# Designing a minibinder for a bacterial YtoQ family protein

Target, a bacterial YtoQ family protein: MLGVEVSDFWGDHKSAKINGIRTRLLIDKADVVVVKFGEKYRQWNAAFDVGYASAKGKSIIVIHPKEYTHALKEVDAVAHVVTDSENNVIELLKYIIQ

Starting binder, 72 residues: MNKYFVKAKLIKIGEDYFVIDLEILNLETGEELPVFISVEGPKEEAIEEFKLYASELYEDVEIEIEIDEEEN

Structure prediction before any mutation:
């Protein structure tokens, strides 16, 4: 038995590489990047996407629960907008996209 | 009919699920919009939240979310 059945780590790692490449290509072509962090602690992959978008000079909007503000200080520092309200983001984007 | 088309994909990176937009098209002009949206969360919640954002952002939008069905 070889491949995914022997090591879930390696199967998961291959999927992450492919999805990571796709995400970075999509970020590259965007002007505005919106990343919503879920309610689970330690959202490292979402934070990485924000870091990549920041390095590429994108306008960044971040949505996360306010209880994670301390844990996400580095993310918040590079974001142009940080909020815990989806409605505020929707209003902002409607204004920008229109 | 519909003014915008949004194609998105449910992806997994490690233990995290994301719904990311692959393509946002203005169907009247044929031009792709320069916005990337990523919603992280539990599988069903990320899908529902993404649909909400897309429907609120784009008037008369058709949304297609690709889910890999080969995984059992």

Every structure and outcome here is a computer prediction, untested by experiment.

1. What happens when the starting binder, our first reference, receives I13L, D16Y and E40A? Predicted binding is much weaker. Binder Ile13 lay against target Asn19 and Asn45, Asp16 hydrogen-bonded to that Asn45, and Glu40 reached target Gly38 and Gln43. The candidate cannot be placed reliably, so losing polar contacts is only a possible cause.

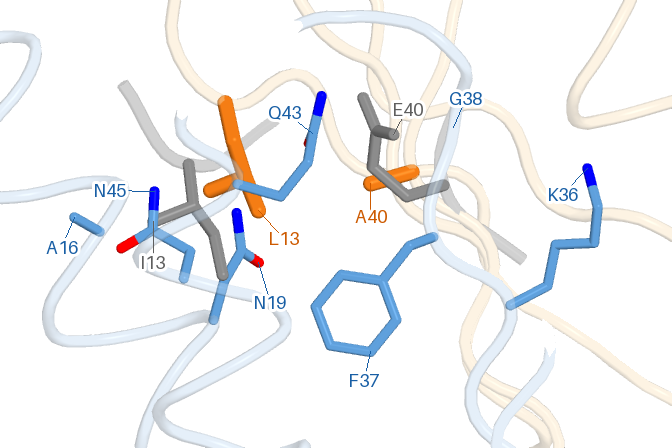
I13L and E40A near target Asn19, Gln43 and Asn45, with old side chains gray, new ones orange and target residues blue. The close-ups each come from a single predicted structure, whose polar contacts are dashed; the text goes by what most predictions agree on, which may be fewer bonds.

2. How does the reference respond to D16Q, L33F and Y53Q? Its predicted affinity falls sharply, and the docking becomes uncertain. Binder Asp16 bonded to target Asn45, Leu33 touched target Ile97, and helix residue Tyr53 covered target Glu86 and Ile90. Polar glutamine may cover that isoleucine poorly, but no replacement is tested alone.

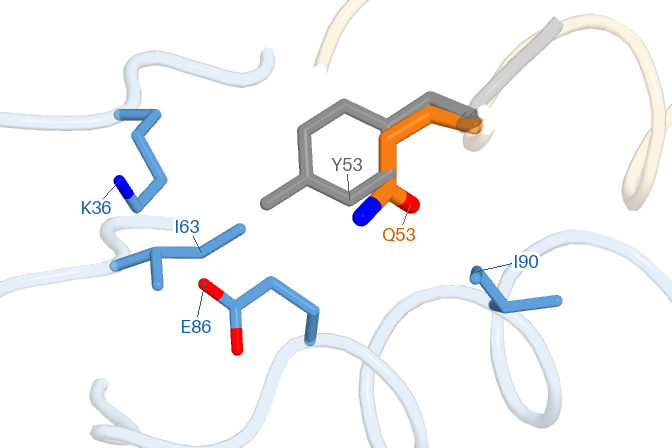
Y53Q with target Glu86 and Ile90.

3. What does L22K do in the binder's second strand? Predicted binding is far weaker, with no dependable placement. Leu22 only grazed target Arg22, Leu26 and Lys29. A positive charge near those basic side chains may be repelled, or lysine may disturb the binder's own core.

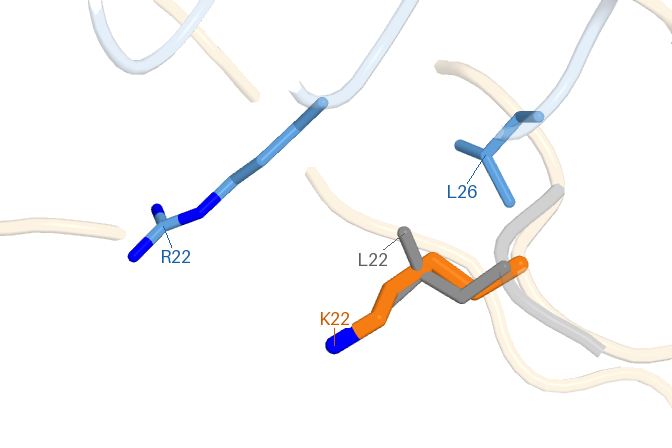
L22K beside target Arg22 and Leu26.

4. And P34K, in the third strand? Predicted binding is stronger, and this candidate becomes the reference. Binder Pro34 already paired with the backbone of target Asp31 and Val32. Lys34 keeps that pairing, adds a backbone hydrogen bond to Asp31 and touches target Ala30. Unlike proline, lysine has a backbone NH to donate, which probably suits strand pairing. The binder also shifts, bringing its Tyr17 to target Asn45 and Asp49, and its Tyr4 to target Ile97.

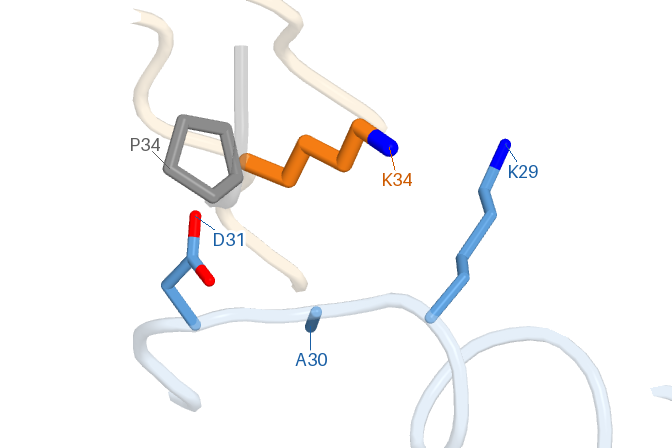
P34K with target Lys29, Ala30 and Asp31.

5. Do D16N, L52I and E69I make a difference? Predicted affinity is about the same, so the reference stays. In the binder's helix, Ile52 keeps Leu52's contact with target Glu86 but lets go of Ile90. The other replacements fall in loops that had little or no hold on the target.

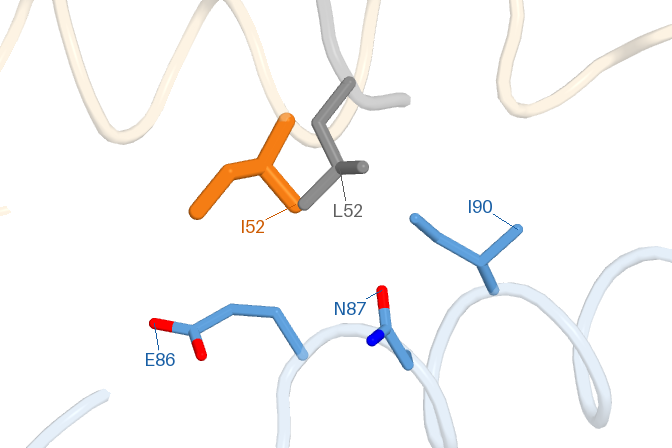
L52I near target Glu86 and Ile90.

6. What follows from K34S, F36L and E40K along the third strand? Binding is predicted to be much weaker. Binder Phe36 nestled against target Leu26, Ile27 and Val33, and Glu40 hydrogen-bonded to target Asn45. The candidate docks differently: Leu36 now pairs with target Asp31 and Val32, Ser34 with target Val34, and Lys40 finds no lasting partner. The large ring may have held the strand in register, though any of these replacements could contribute.

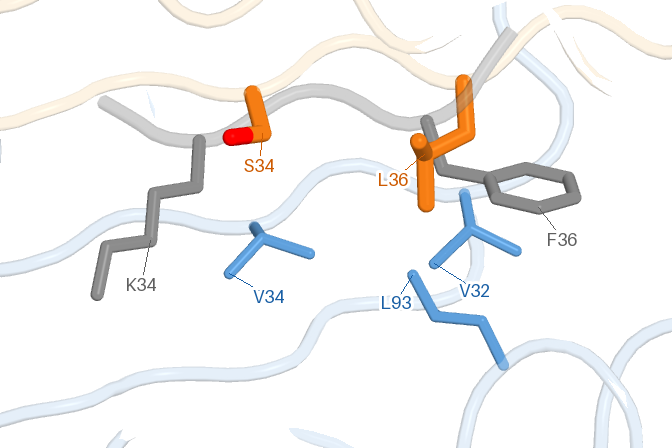
F36L and K34S with target Val32, Val34 and Leu93.

7. Does L57R, in the binder's helix, matter? Predicted binding is essentially unchanged. Leu57 has no persistent target contact in this reference, and arginine merely brushes target Asn87 and Lys94, so there seems little to gain or lose.

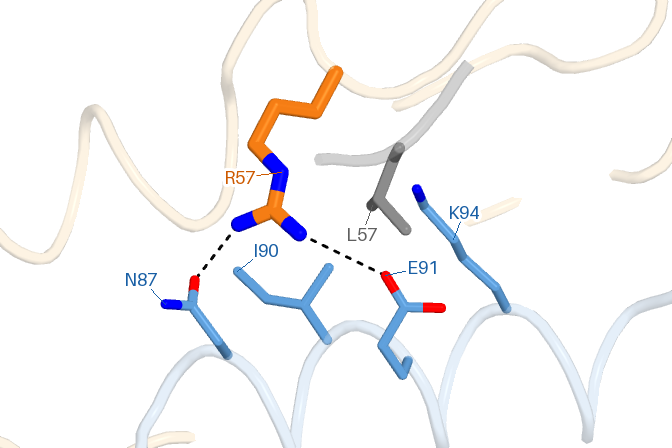
L57R near target Asn87 and Lys94.

8. What about Y4V, E56D and E66W together? Predicted affinity holds roughly level, and the reference stays. Binder Val4 gives up most of Tyr4's contact with target Ile97 and Gln98, the shorter Asp56 withdraws from target Ile90, and Trp66 loses Glu66's salt bridge to target Arg22. These contacts appear dispensable at this stage.

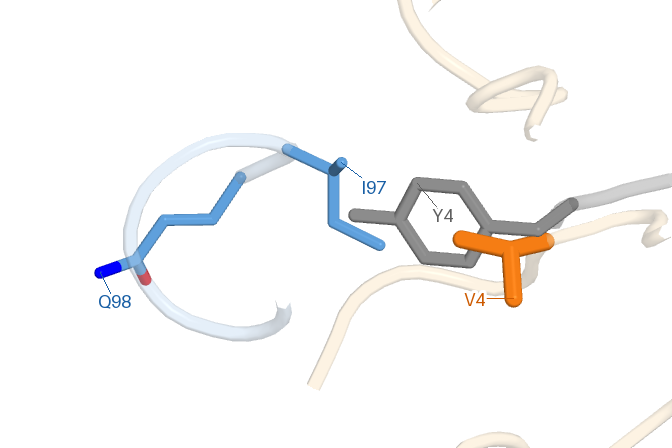
Y4V beside target Ile97 and Gln98.

9. How does a candidate with I13M, G41A and E71N fare? Its predicted affinity is higher, making it the new reference. In the binder's first strand, Ile13 touched target Asn19; Met13 adds a backbone hydrogen bond there and reaches target Thr23. Loop residues Ala41 and Asn71 make no stable contact, while binder Ser38 gains a hydrogen bond to target Asp49. Methionine's flexible reach may help, but its share is not isolated.

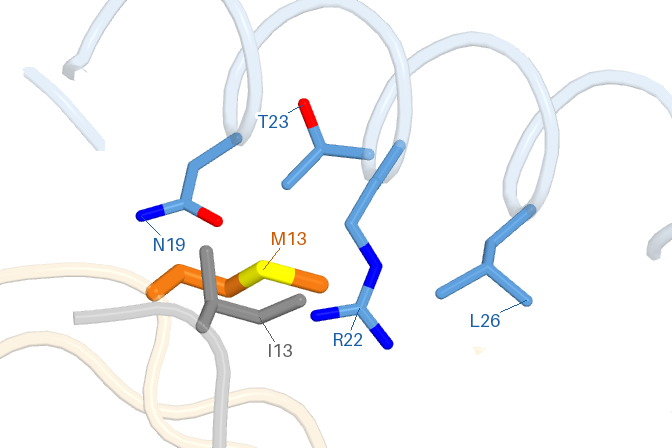
I13M with target Asn19 and Thr23.

10. What is the effect of Y53F in the helix? Predicted binding scarcely changes, and tyrosine is retained. Binder Phe53 keeps the contacts with target Glu86 and Ile90 and adds Val89 and Leu93. The ring seems sufficient for this largely hydrophobic patch, with or without a hydroxyl.

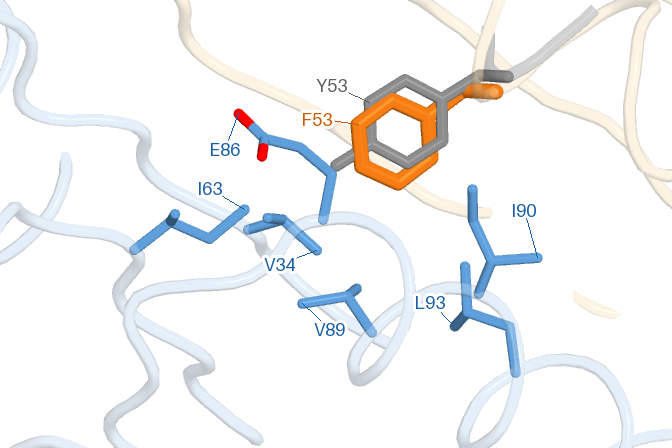
Y53F among target Glu86, Val89, Ile90 and Leu93.

11. What comes of L33F, E44D and S55Y? Predicted binding is stronger, and all are carried into the reference. Binder Leu33 lay against target Asp31, Ile96 and Ile97; the larger Phe33 also reaches Val32, plausibly filling this mostly nonpolar corner better. Helix residues Asp44 and Tyr55 have no lasting target contact, though they could act indirectly. L33F also appeared in candidate 2, so its company or background evidently matters.

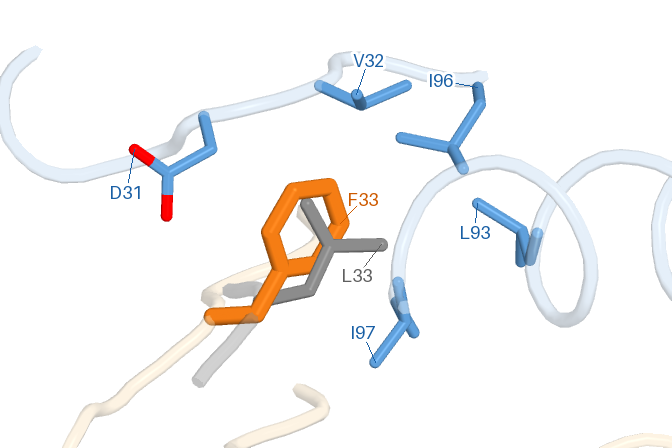
L33F with target Val32, Ile96 and Ile97.

12. How do Y4R, I37V and E66W compare with the reference? Predicted affinity is lower. Binder Arg4 keeps Tyr4's contact with target Ile97 and bonds to its backbone, Val37 still touches target Val34, and Trp66 forfeits the salt bridge to target Arg22. Candidate 8 tolerated that loss, so a smaller side chain at 37 or a charge at 4 may be responsible, but the contacts do not settle it.

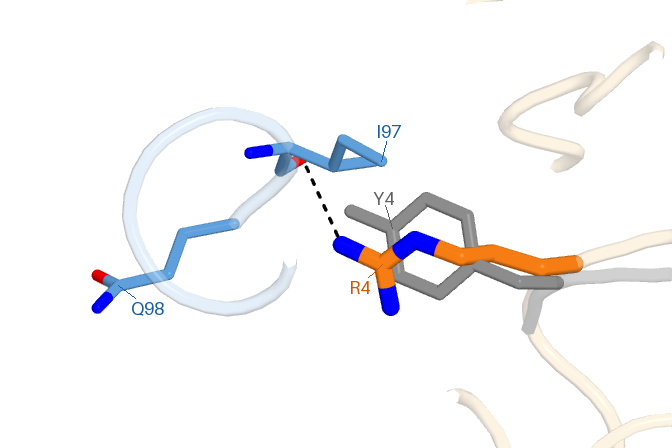
Y4R near target Ile97 and Gln98.

13. What do K34L, S38N and N71K bring? The result is weaker predicted binding. Binder Leu34 preserves Lys34's backbone bonds, and position 71 stays clear of the target. Asn38 keeps Ser38's hydrogen bond to target Asp49 but loses its backbone pairing with target Lys36. The bulkier side chain may pry the strands apart, although this is not tested alone.

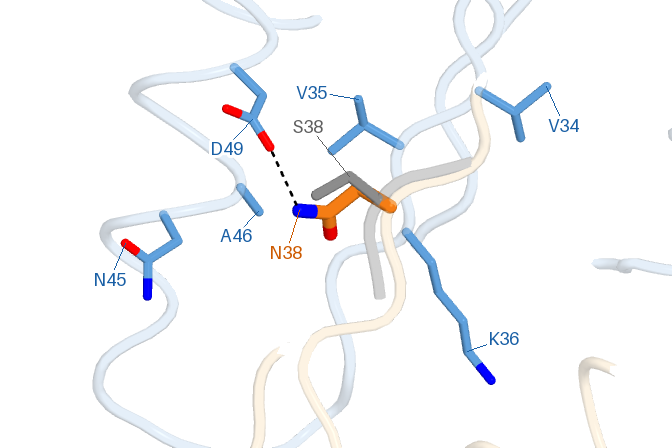
S38N with target Val34, Lys36 and Asp49.

14. Where do K12Q, Y17L and Y58N lead? Predicted affinity drops. In the binder's second strand, Leu17 still touches target Asn45 but lacks the hydroxyl with which Tyr17 could bond to target Asp49. Binder Glu40 also loses contact with target Gln43. Since binder Lys12 and Tyr58 made only glancing contact, the lost hydrogen bond is a reasonable suspect.

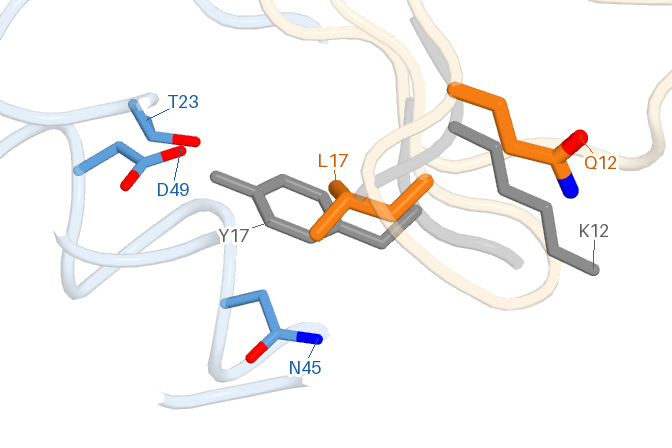
Y17L and K12Q with target Thr23, Asn45 and Asp49.

15. What results from E56Q, E66D and N72V? Predicted binding is weaker. In the binder's helix, Gln56 loses Glu56's backbone hydrogen bond to target Lys94. The shorter Asp66 no longer bridges to target Arg22, and Val72 makes no lasting contact. Candidate 8 absorbed similar losses, so the contacts do not fully explain this decline.

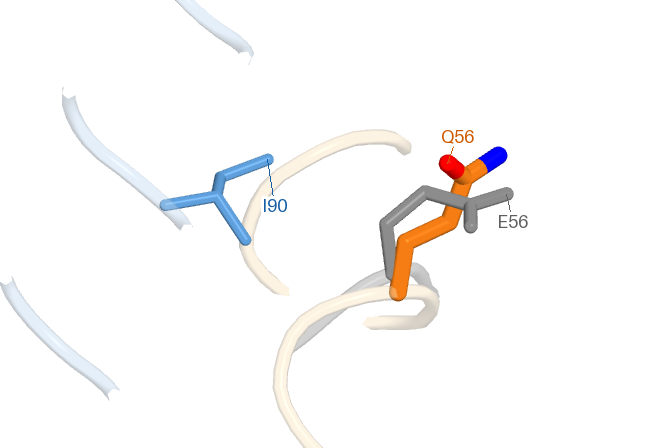
E56Q beside target Ile90.

16. What does I37K do in the third strand? Predicted affinity is lower. Binder Lys37 keeps Ile37's contact with target Val34 and gains a salt bridge to target Glu86, but neighboring binder Ser38 loses its backbone pairing with target Lys36. Branched, hydrophobic isoleucine probably supports the strand better, outweighing the new charge pair.

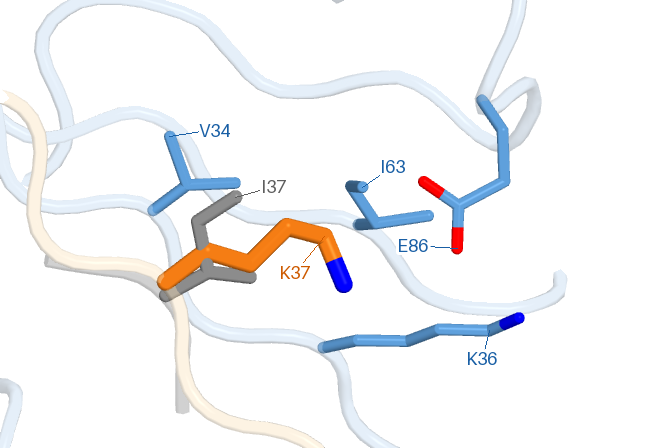
I37K with target Val34, Lys36 and Glu86.

17. How do G14Q, F33Y and P42V turn out? Predicted binding weakens. Binder Gln14 gains a hydrogen bond to target Arg42, while Val42, like the proline before it, has no stable partner. Binder Tyr33 keeps Phe33's contacts with target Ile96 and Ile97 but loses Asp31 and Val32. Its hydroxyl may fit this corner poorly, though replacing glycine and proline could also alter the binder's backbone.

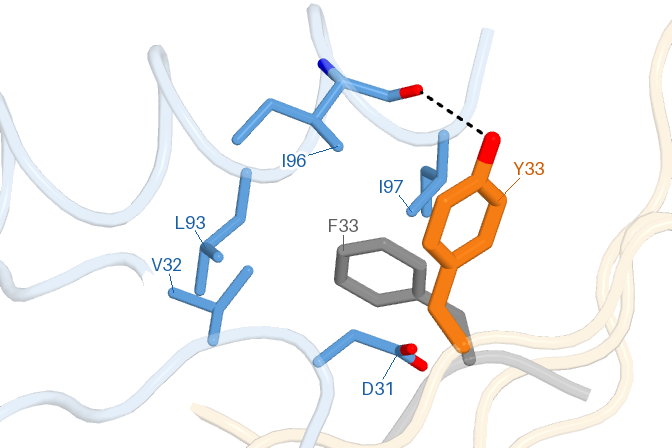
F33Y near target Asp31, Val32, Ile96 and Ile97.

The best design is candidate 11, whose predicted binding is much stronger than the starting binder's. It carries I13M, L33F, P34K, G41A, E44D, S55Y and E71N.

Final binder: MNKYFVKAKLIKMGEDYFVIDLEILNLETGEEFKVFISVEAPKDEAIEEFKLYAYELYEDVEIEIEIDEENN

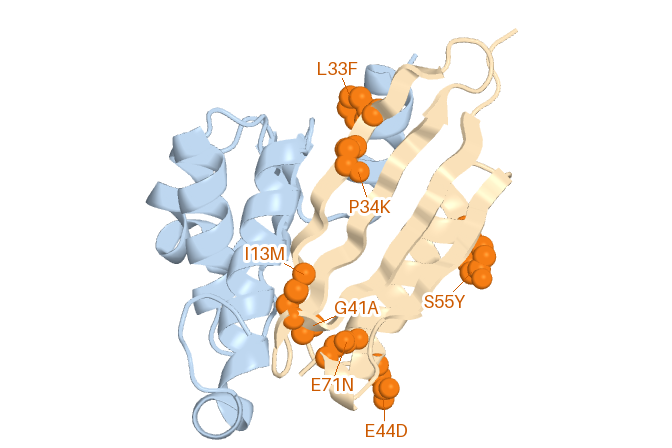
The final complex, with the target pale blue, the binder pale orange and side chains changed from the start as orange spheres.

The predictions favor a binder whose third strand pairs with the target's backbone from Asp31 to Lys36. Along that strand, they favor a backbone NH at 34 and isoleucine at 37 against target Val34. With less certainty, since these were changed in groups, they favor phenylalanine at 33 against target Ile96 and Ile97, phenylalanine at 36 against target Leu26 and Ile27, small serine at 38, and glutamate at 40 by target Asn45.

Around the strand, the favored design has binder Met13 at target Asn19, binder Tyr17 bonding to target Asp49, and an aromatic ring at 53 over target Val89 and Ile90. The predictions argue against proline at binder position 34 and lysine at 22 or 37, and suggest that a new salt bridge is a poor trade for strand pairing.